Scientist: A tryptophan sits on a loop at the binding site of our target, a DUF192 domain-containing protein from Candidatus Jorgensenbacteria. How does the 83-residue minibinder meet it?

Target sequence: MRVARAFNKTKNTLVSQNVLLLETIKEKTKGMLAFREPRAVYFETRWGIYTFGMKFAIDIAVLNNGGEIIAIRKNMKPRRLFFWNPKFKKVLELPAGSAIELGNEICISP

Starting binder: MSVFDELMEKLAELSDMADIAGEGPLTEEQQIELFELIEKIFELSKQIPDTKELMKMIFTMALNVTTNEEIREKYREWLEEVQ

Computed backbone of the complex, before any changes:
């Protein structure tokens, strides 16, 4: 499983040093649901996120190809659904309270 | 309104119902309302490419919040259909 760095170019702040890049169906299925603690993960999906089965809140950002946050759900509690325009597929899930806002530009680099 | 626009509107309604289900058990009437909403979403999804993952997620969520066995059986049938 590969790891990347996420940096908020708009705020000039480090978002996470260790973003897990989820690529397989098994990894995507596990996502945040498999972890006892919140952690940063990146994966691609178009048709929303559900948190049924999670035990903690998370922040979710959906990015366009330029890394701009075009949809955001902060402090998303367990047992919720979040949908966005499925033309966008880049999803960054973070611990609740992360330093991100709609319109911020996020750079994700290995 | 396009099929896509209608689907997105119904997904927003589904998100609202999930918020309710997140706060406590659904009543029998709410489970029926949820079923009817998901049935409509499934109908719309068949007219849009690449919606299998969406429907798998929705049926899985529905099974998590539905206790009516007749309704649960329908969700299981639909979940198998989209595998």
């Amino acid at each position: 499983m590969r790891v990347a760095r996420a940096f908020n170019k708009t705020k000039n702040t480090l978002v996470s040093q260790n973003v897990l890049l989820l690529e397989t169906i098994k990894e995507k299925t596990k996502g945040m649901l498999a972890f006892r603690e919140p952690r940063a993960v990146y994966f691609e999906t178009r048709w929303g996120i559900y948190t049924f089965g999670m035990k903690f809140a998370i922040d979710i950002a959906v990015l366009n190809n330029g890394g701009e946050i075009i949809a955001i759900r902060k402090n998303m509690k367990p047992r919720r659904l979040f949908f966005w325009n499925p033309k966008f597929k880049k999803v960054l899930e973070l611990p609740a309270g992360s330093a991100i806002e709609l319109g911020n530009e996020i750079c994700i680099s290995p | 309104m396009s099929v896509f626009d209608e689907l997105m509107e119904k997904l927003a309604e589904l998100s609202d119902m999930a918020d309710i289900a997140g706060e406590g058990p659904l009543t029998e009437e709410q489970q029926i309302e949820l079923f009817e909403l998901i049935e409509k979403i499934f109908e719309l999804s068949k007219q849009i490419p690449d919606t299998k993952e969406l429907m798998k997620m929705i049926f899985t969520m529905a099974l998590n919040v539905t206790t009516n066995e007749e309704i649960r059986e329908k969700y299981r049938e639909w979940l198998e259909e989209v595998q």

Colleague: That is the target's W47, and the binder's first and third helices both rest against it. They also cover target Y50, F52, L81 and F83, while acidic residues on helix 1 pair with target R80. All the structures and binding effects here are computed predictions, with nothing measured.

Scientist: What does L14M do? The binder's L14, in helix 1, lies against target L81 and F83.

Colleague: Predicted binding is much weaker. Methionine reaches the same residues, but elsewhere the binder loses a hydrogen bond to target R79, a salt bridge to R80 and a contact with F83. Leucine's branched shape may seat the helix better than a flexible chain does.

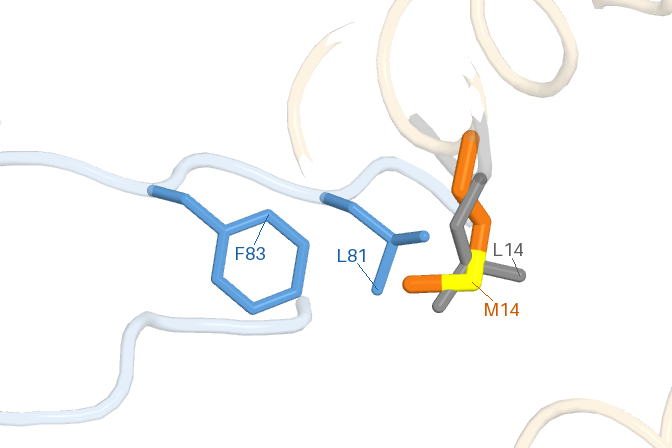
L14M beside target L81 and F83, with the old side chain in gray, the new in orange and target residues in blue. Throughout, dashed lines are the polar contacts of just the one model drawn; the text follows the consensus of the predictions, so the two can differ.

Scientist: In helix 3, binder L54 touches target W47 and F83. What about L54Y?

Colleague: That variant is a poorer predicted binder. Tyrosine keeps both partners and adds target P86, but W47 loses its contact with binder L7 and its hydrogen bond from the backbone of binder D50. The larger ring probably disturbs the fit around the tryptophan.

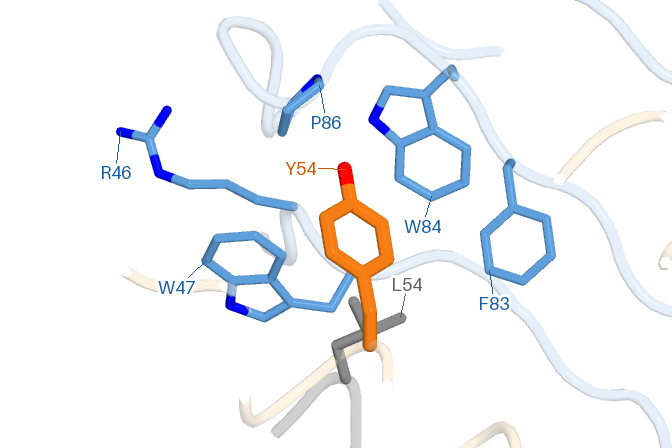
L54Y with target R46, W47, F83, W84 and P86.

Scientist: Binder E23, in helix 1, forms a salt bridge with target R80. How does E23R fare?

Colleague: It is a predicted loss. The new arginine puts a positive charge near R80, so repulsion likely replaces attraction.

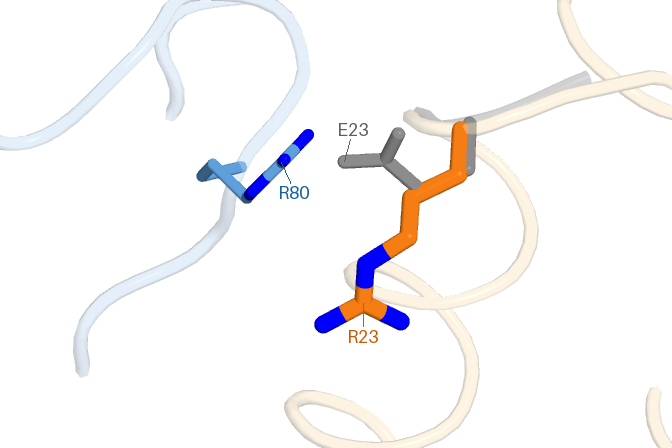
E23R beside target R80.

Scientist: And L54V, at the binder leucine that meets target W47 and F83?

Colleague: It is predicted to be advantageous, and this variant becomes the working design. Valine keeps both contacts. Binder F4 now reaches target W47 and N85, and binder M8 moves from target P86 to W84, although the hydrogen bond to target R79 and a contact with F52 go. Given the tyrosine result, a smaller side chain here may let the helices settle better around the target's loops.

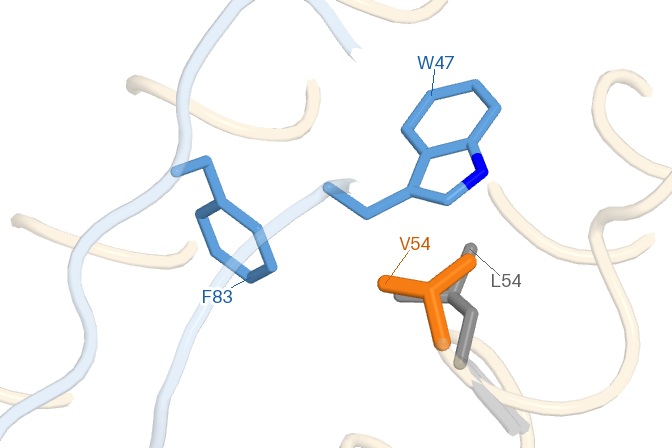
L54V with target W47 and F83.

Scientist: In this working design, D19 on helix 1 forms salt bridges with target R73 and R80. What happens with D19L?

Colleague: A large predicted loss, and the binder can no longer be placed reliably on the target. Leucine cannot pair with either arginine, which plausibly removes an anchor for the helix.

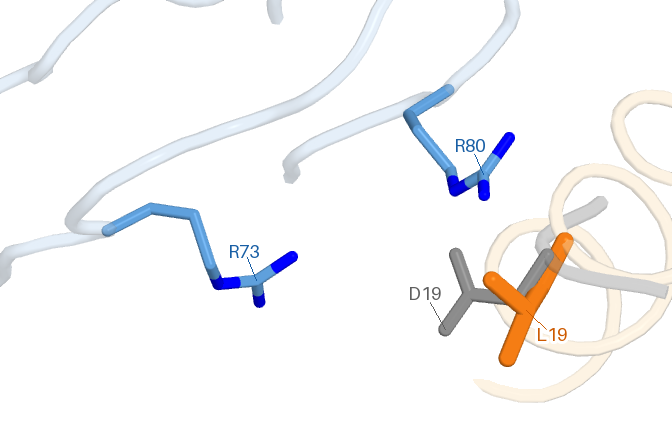
D19L with target R73 and R80.

Scientist: What about L14M with V54 in place? Binder L14 still touches target L81 and F83.

Colleague: It is again a much poorer predicted binder. Methionine keeps those partners, but binder F4 and L11 both come away from target W47. Seeing this outcome in both backgrounds suggests that the position needs a particular shape as well as hydrophobicity.

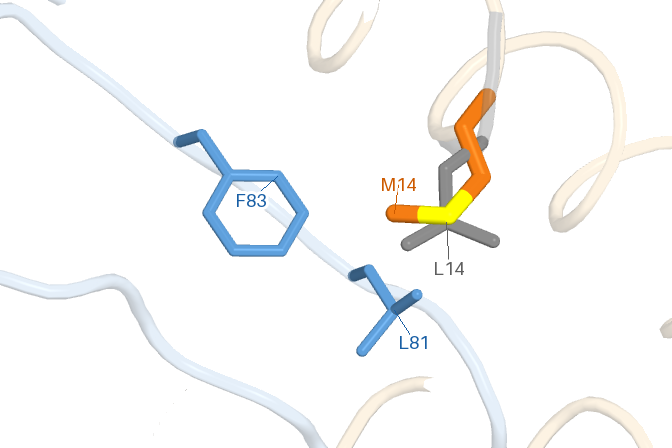
L14M in the V54 background, with target L81 and F83.

Scientist: Binder M8, in helix 1, rests on target W84. How does M8V do?

Colleague: It is predicted to be very damaging. Valine touches target P86 instead, binder F4 and I48 lose target W47, and binder M57 loses target I49. Valine is probably too short to reach W84, and its branching close to the backbone also suits a helix less well.

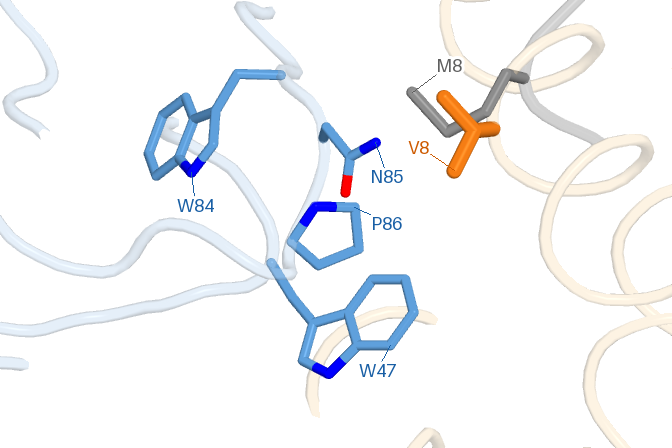
M8V with target W47, W84, N85 and P86.

Scientist: Binder I58, in helix 3, contacts target F83. What comes of I58Y?

Colleague: Predicted binding is far weaker, and no dependable arrangement of the complex emerges. There may be no room beside F83 for a large ring with a polar hydroxyl, though there are no contacts to confirm that.

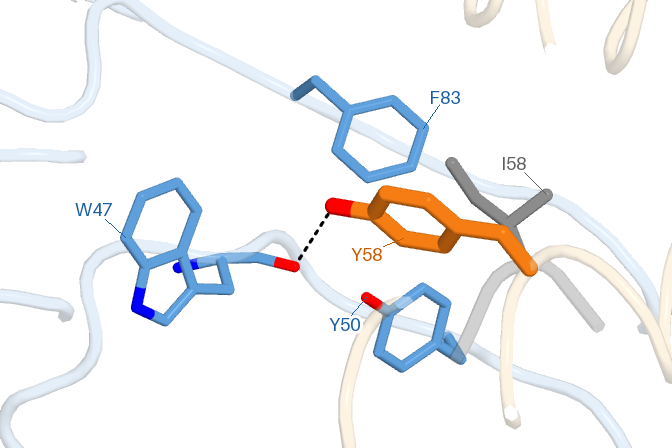
I58Y with target W47, Y50 and F83.

Scientist: Its neighbour, binder M57, lies across target G48, I49, Y50 and F83. What does M57K do?

Colleague: That substitution is a large predicted loss. Of those partners, lysine keeps only Y50. Binder N64 also loses its hydrogen bond to Y50, and binder F4 leaves target W47. Lysine is long and flexible like methionine, but its charged tip is probably costly to bury on this mostly nonpolar surface.

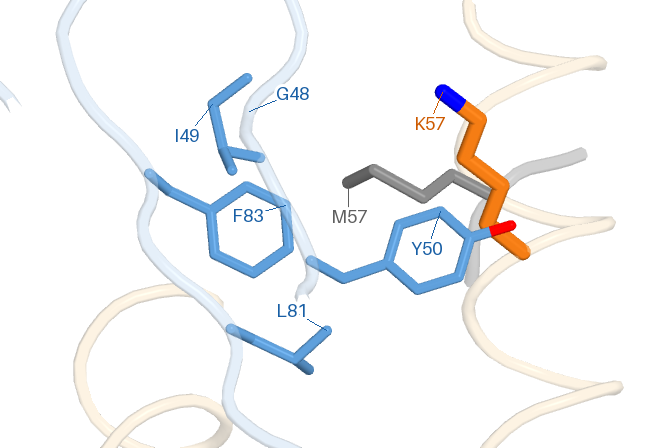
M57K with target G48, I49, Y50, L81 and F83.

Scientist: How about D19E, at the binder aspartate that pairs with target R73 and R80?

Colleague: Predicted binding is weaker. Glutamate still leans on R80 but makes neither salt bridge. The pairing of binder E23 with target K77 goes too, as does the hydrogen bond from binder N64 to target Y50. Keeping the charge costs less than switching to leucine, but aspartate's shorter reach seems to put that charge where the arginines can use it.

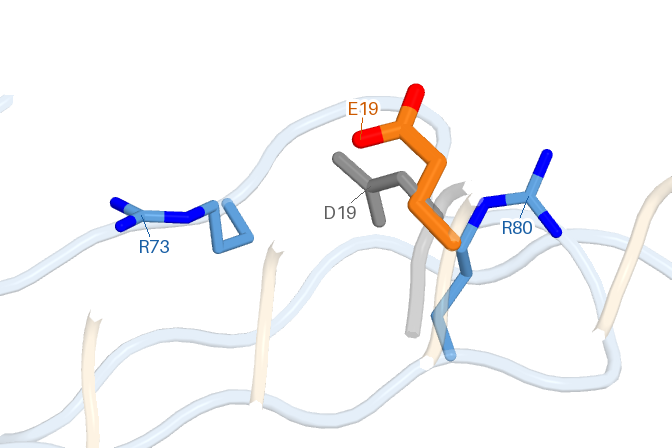
D19E with target R73 and R80.

Scientist: Binder N64, in helix 3, touches target F52 besides making that hydrogen bond to Y50. What about N64M?

Colleague: The variant is a poorer predicted binder. Methionine stays against F52 without the hydrogen bond, and binder F4 loses target W47. A more hydrophobic side chain apparently does not make up for the missing polar link.

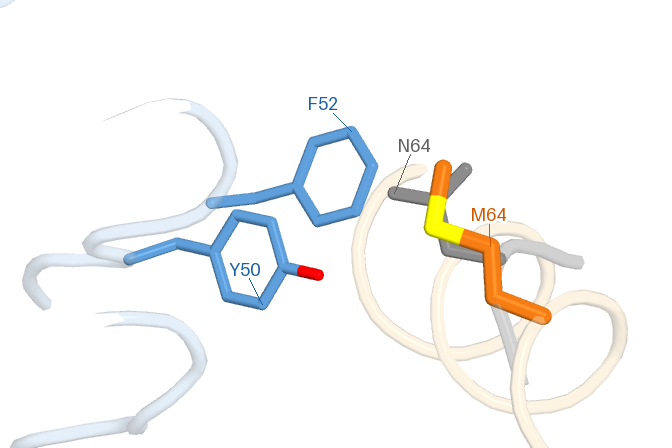
N64M with target Y50 and F52.

Scientist: And M57W, where the binder's methionine spans target G48, I49, Y50 and F83?

Colleague: It is predicted to be highly damaging. Tryptophan contacts only Y50, while binder V54 and I58 both lose target F83 and binder F4 loses target W47. The rigid ring may prop helix 3 away from the surface. Taken with lysine, this points to a need for something both slender and uncharged.

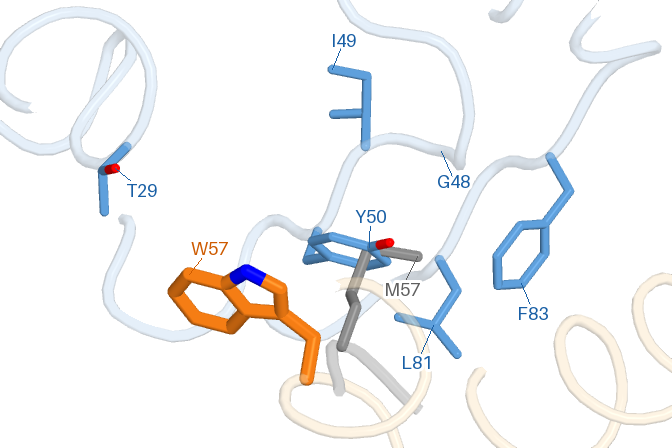
M57W with target T29, G48, I49, Y50, L81 and F83.

Scientist: What does L14F do at the binder leucine facing target L81 and F83?

Colleague: Predicted binding is much weaker, and the binder's position becomes uncertain. Phenylalanine may be too broad for this spot. Since methionine also fares badly, leucine's compact branching looks like the better match.

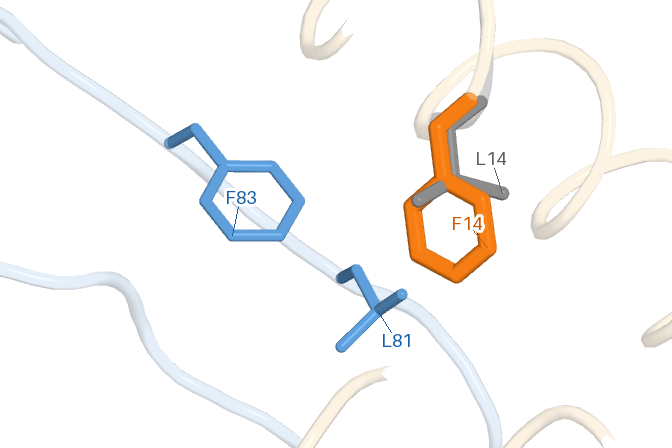
L14F with target L81 and F83.

Scientist: A turn earlier on helix 1, binder L11 touches target W47 and F83. How does L11E fare?

Colleague: It is a large predicted loss, with no trustworthy model of the bound state. Glutamate would put a charge against aromatic rings, likely giving up both its surrounding water and leucine's hydrophobic contact.

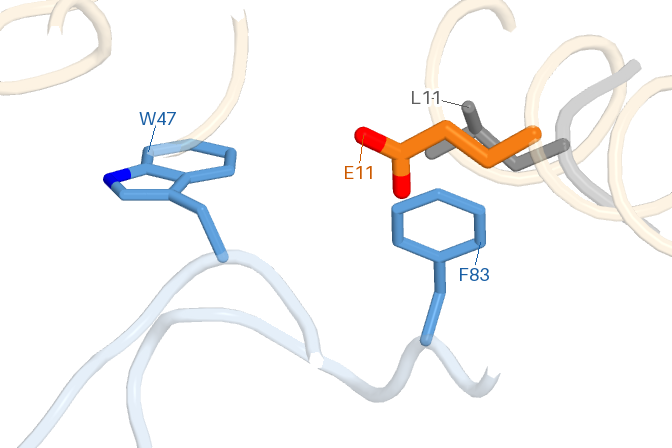
L11E with target W47 and F83.

Scientist: Binder M61, in helix 3, sits against target Y50 and L81. What about M61F?

Colleague: That is a predicted gain, so F61 joins V54 in the working design. Phenylalanine has the same partners, and the contacts alone don't explain the improvement. A flat, less flexible ring may fill the space by Y50 and L81 more snugly.

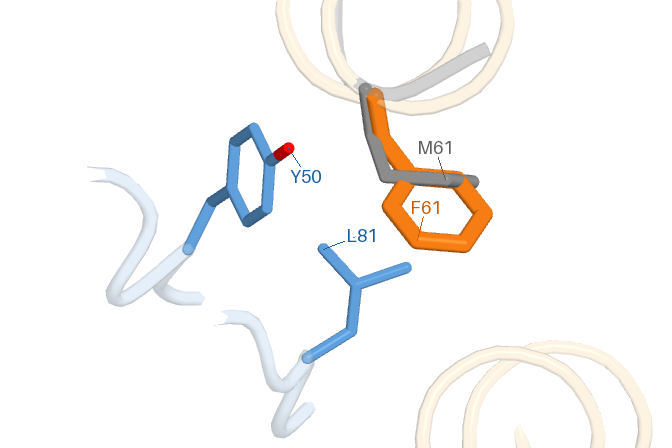
M61F with target Y50 and L81.

Scientist: With binder F61 now against target Y50 and L81, what does F61D do?

Colleague: The variant is a far poorer predicted binder, and its placement on the target is unresolved. Aspartate is short and charged, so it probably leaves a gap and is hard to bury where methionine and phenylalanine both fit.

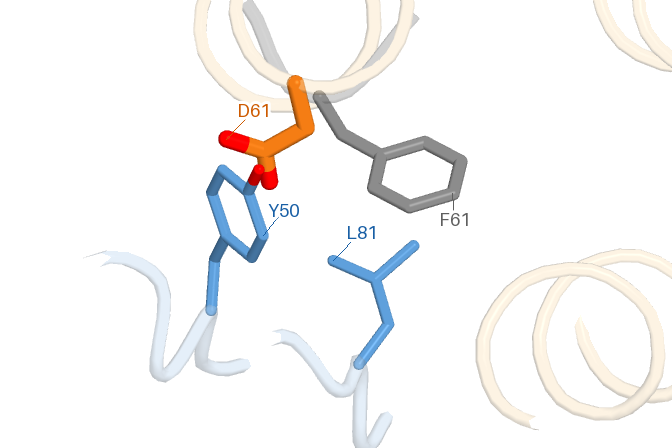
F61D laid onto the earlier design's pose, with target Y50 and L81.

Scientist: Binder A12, in helix 1, makes no consistent contact with the target. What happens with A12Q?

Colleague: It is predicted to be tolerated, with binding about the same. Glutamine finds no regular partner either, presumably because the position lies outside the contact surface. The working design keeps alanine.

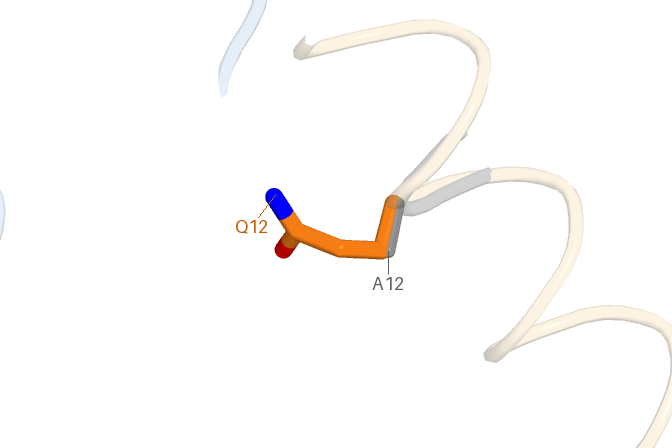
A12Q, with no target residue close enough to be drawn.

Scientist: Which design comes out best overall?

Colleague: The one carrying L54V and M61F. It is a much better predicted binder than the start, and its interface is modelled with confidence.

Final binder: MSVFDELMEKLAELSDMADIAGEGPLTEEQQIELFELIEKIFELSKQIPDTKEVMKMIFTFALNVTTNEEIREKYREWLEEVQ

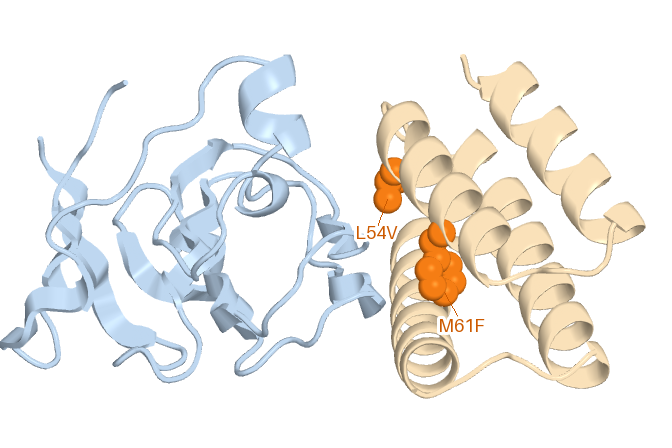
The whole final complex, with the target in pale blue, the binder in pale orange and the side chains changed by L54V and M61F as orange spheres.

Scientist: So what does this target want from a binder?

Colleague: The predictions favor closely fitted nonpolar side chains over target W47, Y50, L81 and F83. On the binder's first helix, that means leucine at 11 and 14, with the reach of methionine at 8 for target W84. On the third helix, it means a small valine at 54, a slender methionine at 57, isoleucine at 58 and an aromatic phenylalanine at 61. The contact between binder F4 and target W47 is worth watching, since it disappears in several poorer predicted binders, though no variant isolates its contribution.

Around that core, the predictions favor well-placed polar groups: binder D19 for target R73 and R80, binder E23 for target K77 and R80, and binder N64 for a hydrogen bond to target Y50.

They disfavor the charges tried at binder positions 11, 57 and 61, a positive charge facing target R80, and aromatic bulk at binder positions 14, 54, 57 and 58. Even conservative substitutions such as L14M and D19E weaken predicted binding, so a side chain's length and shape need to match along with its chemistry.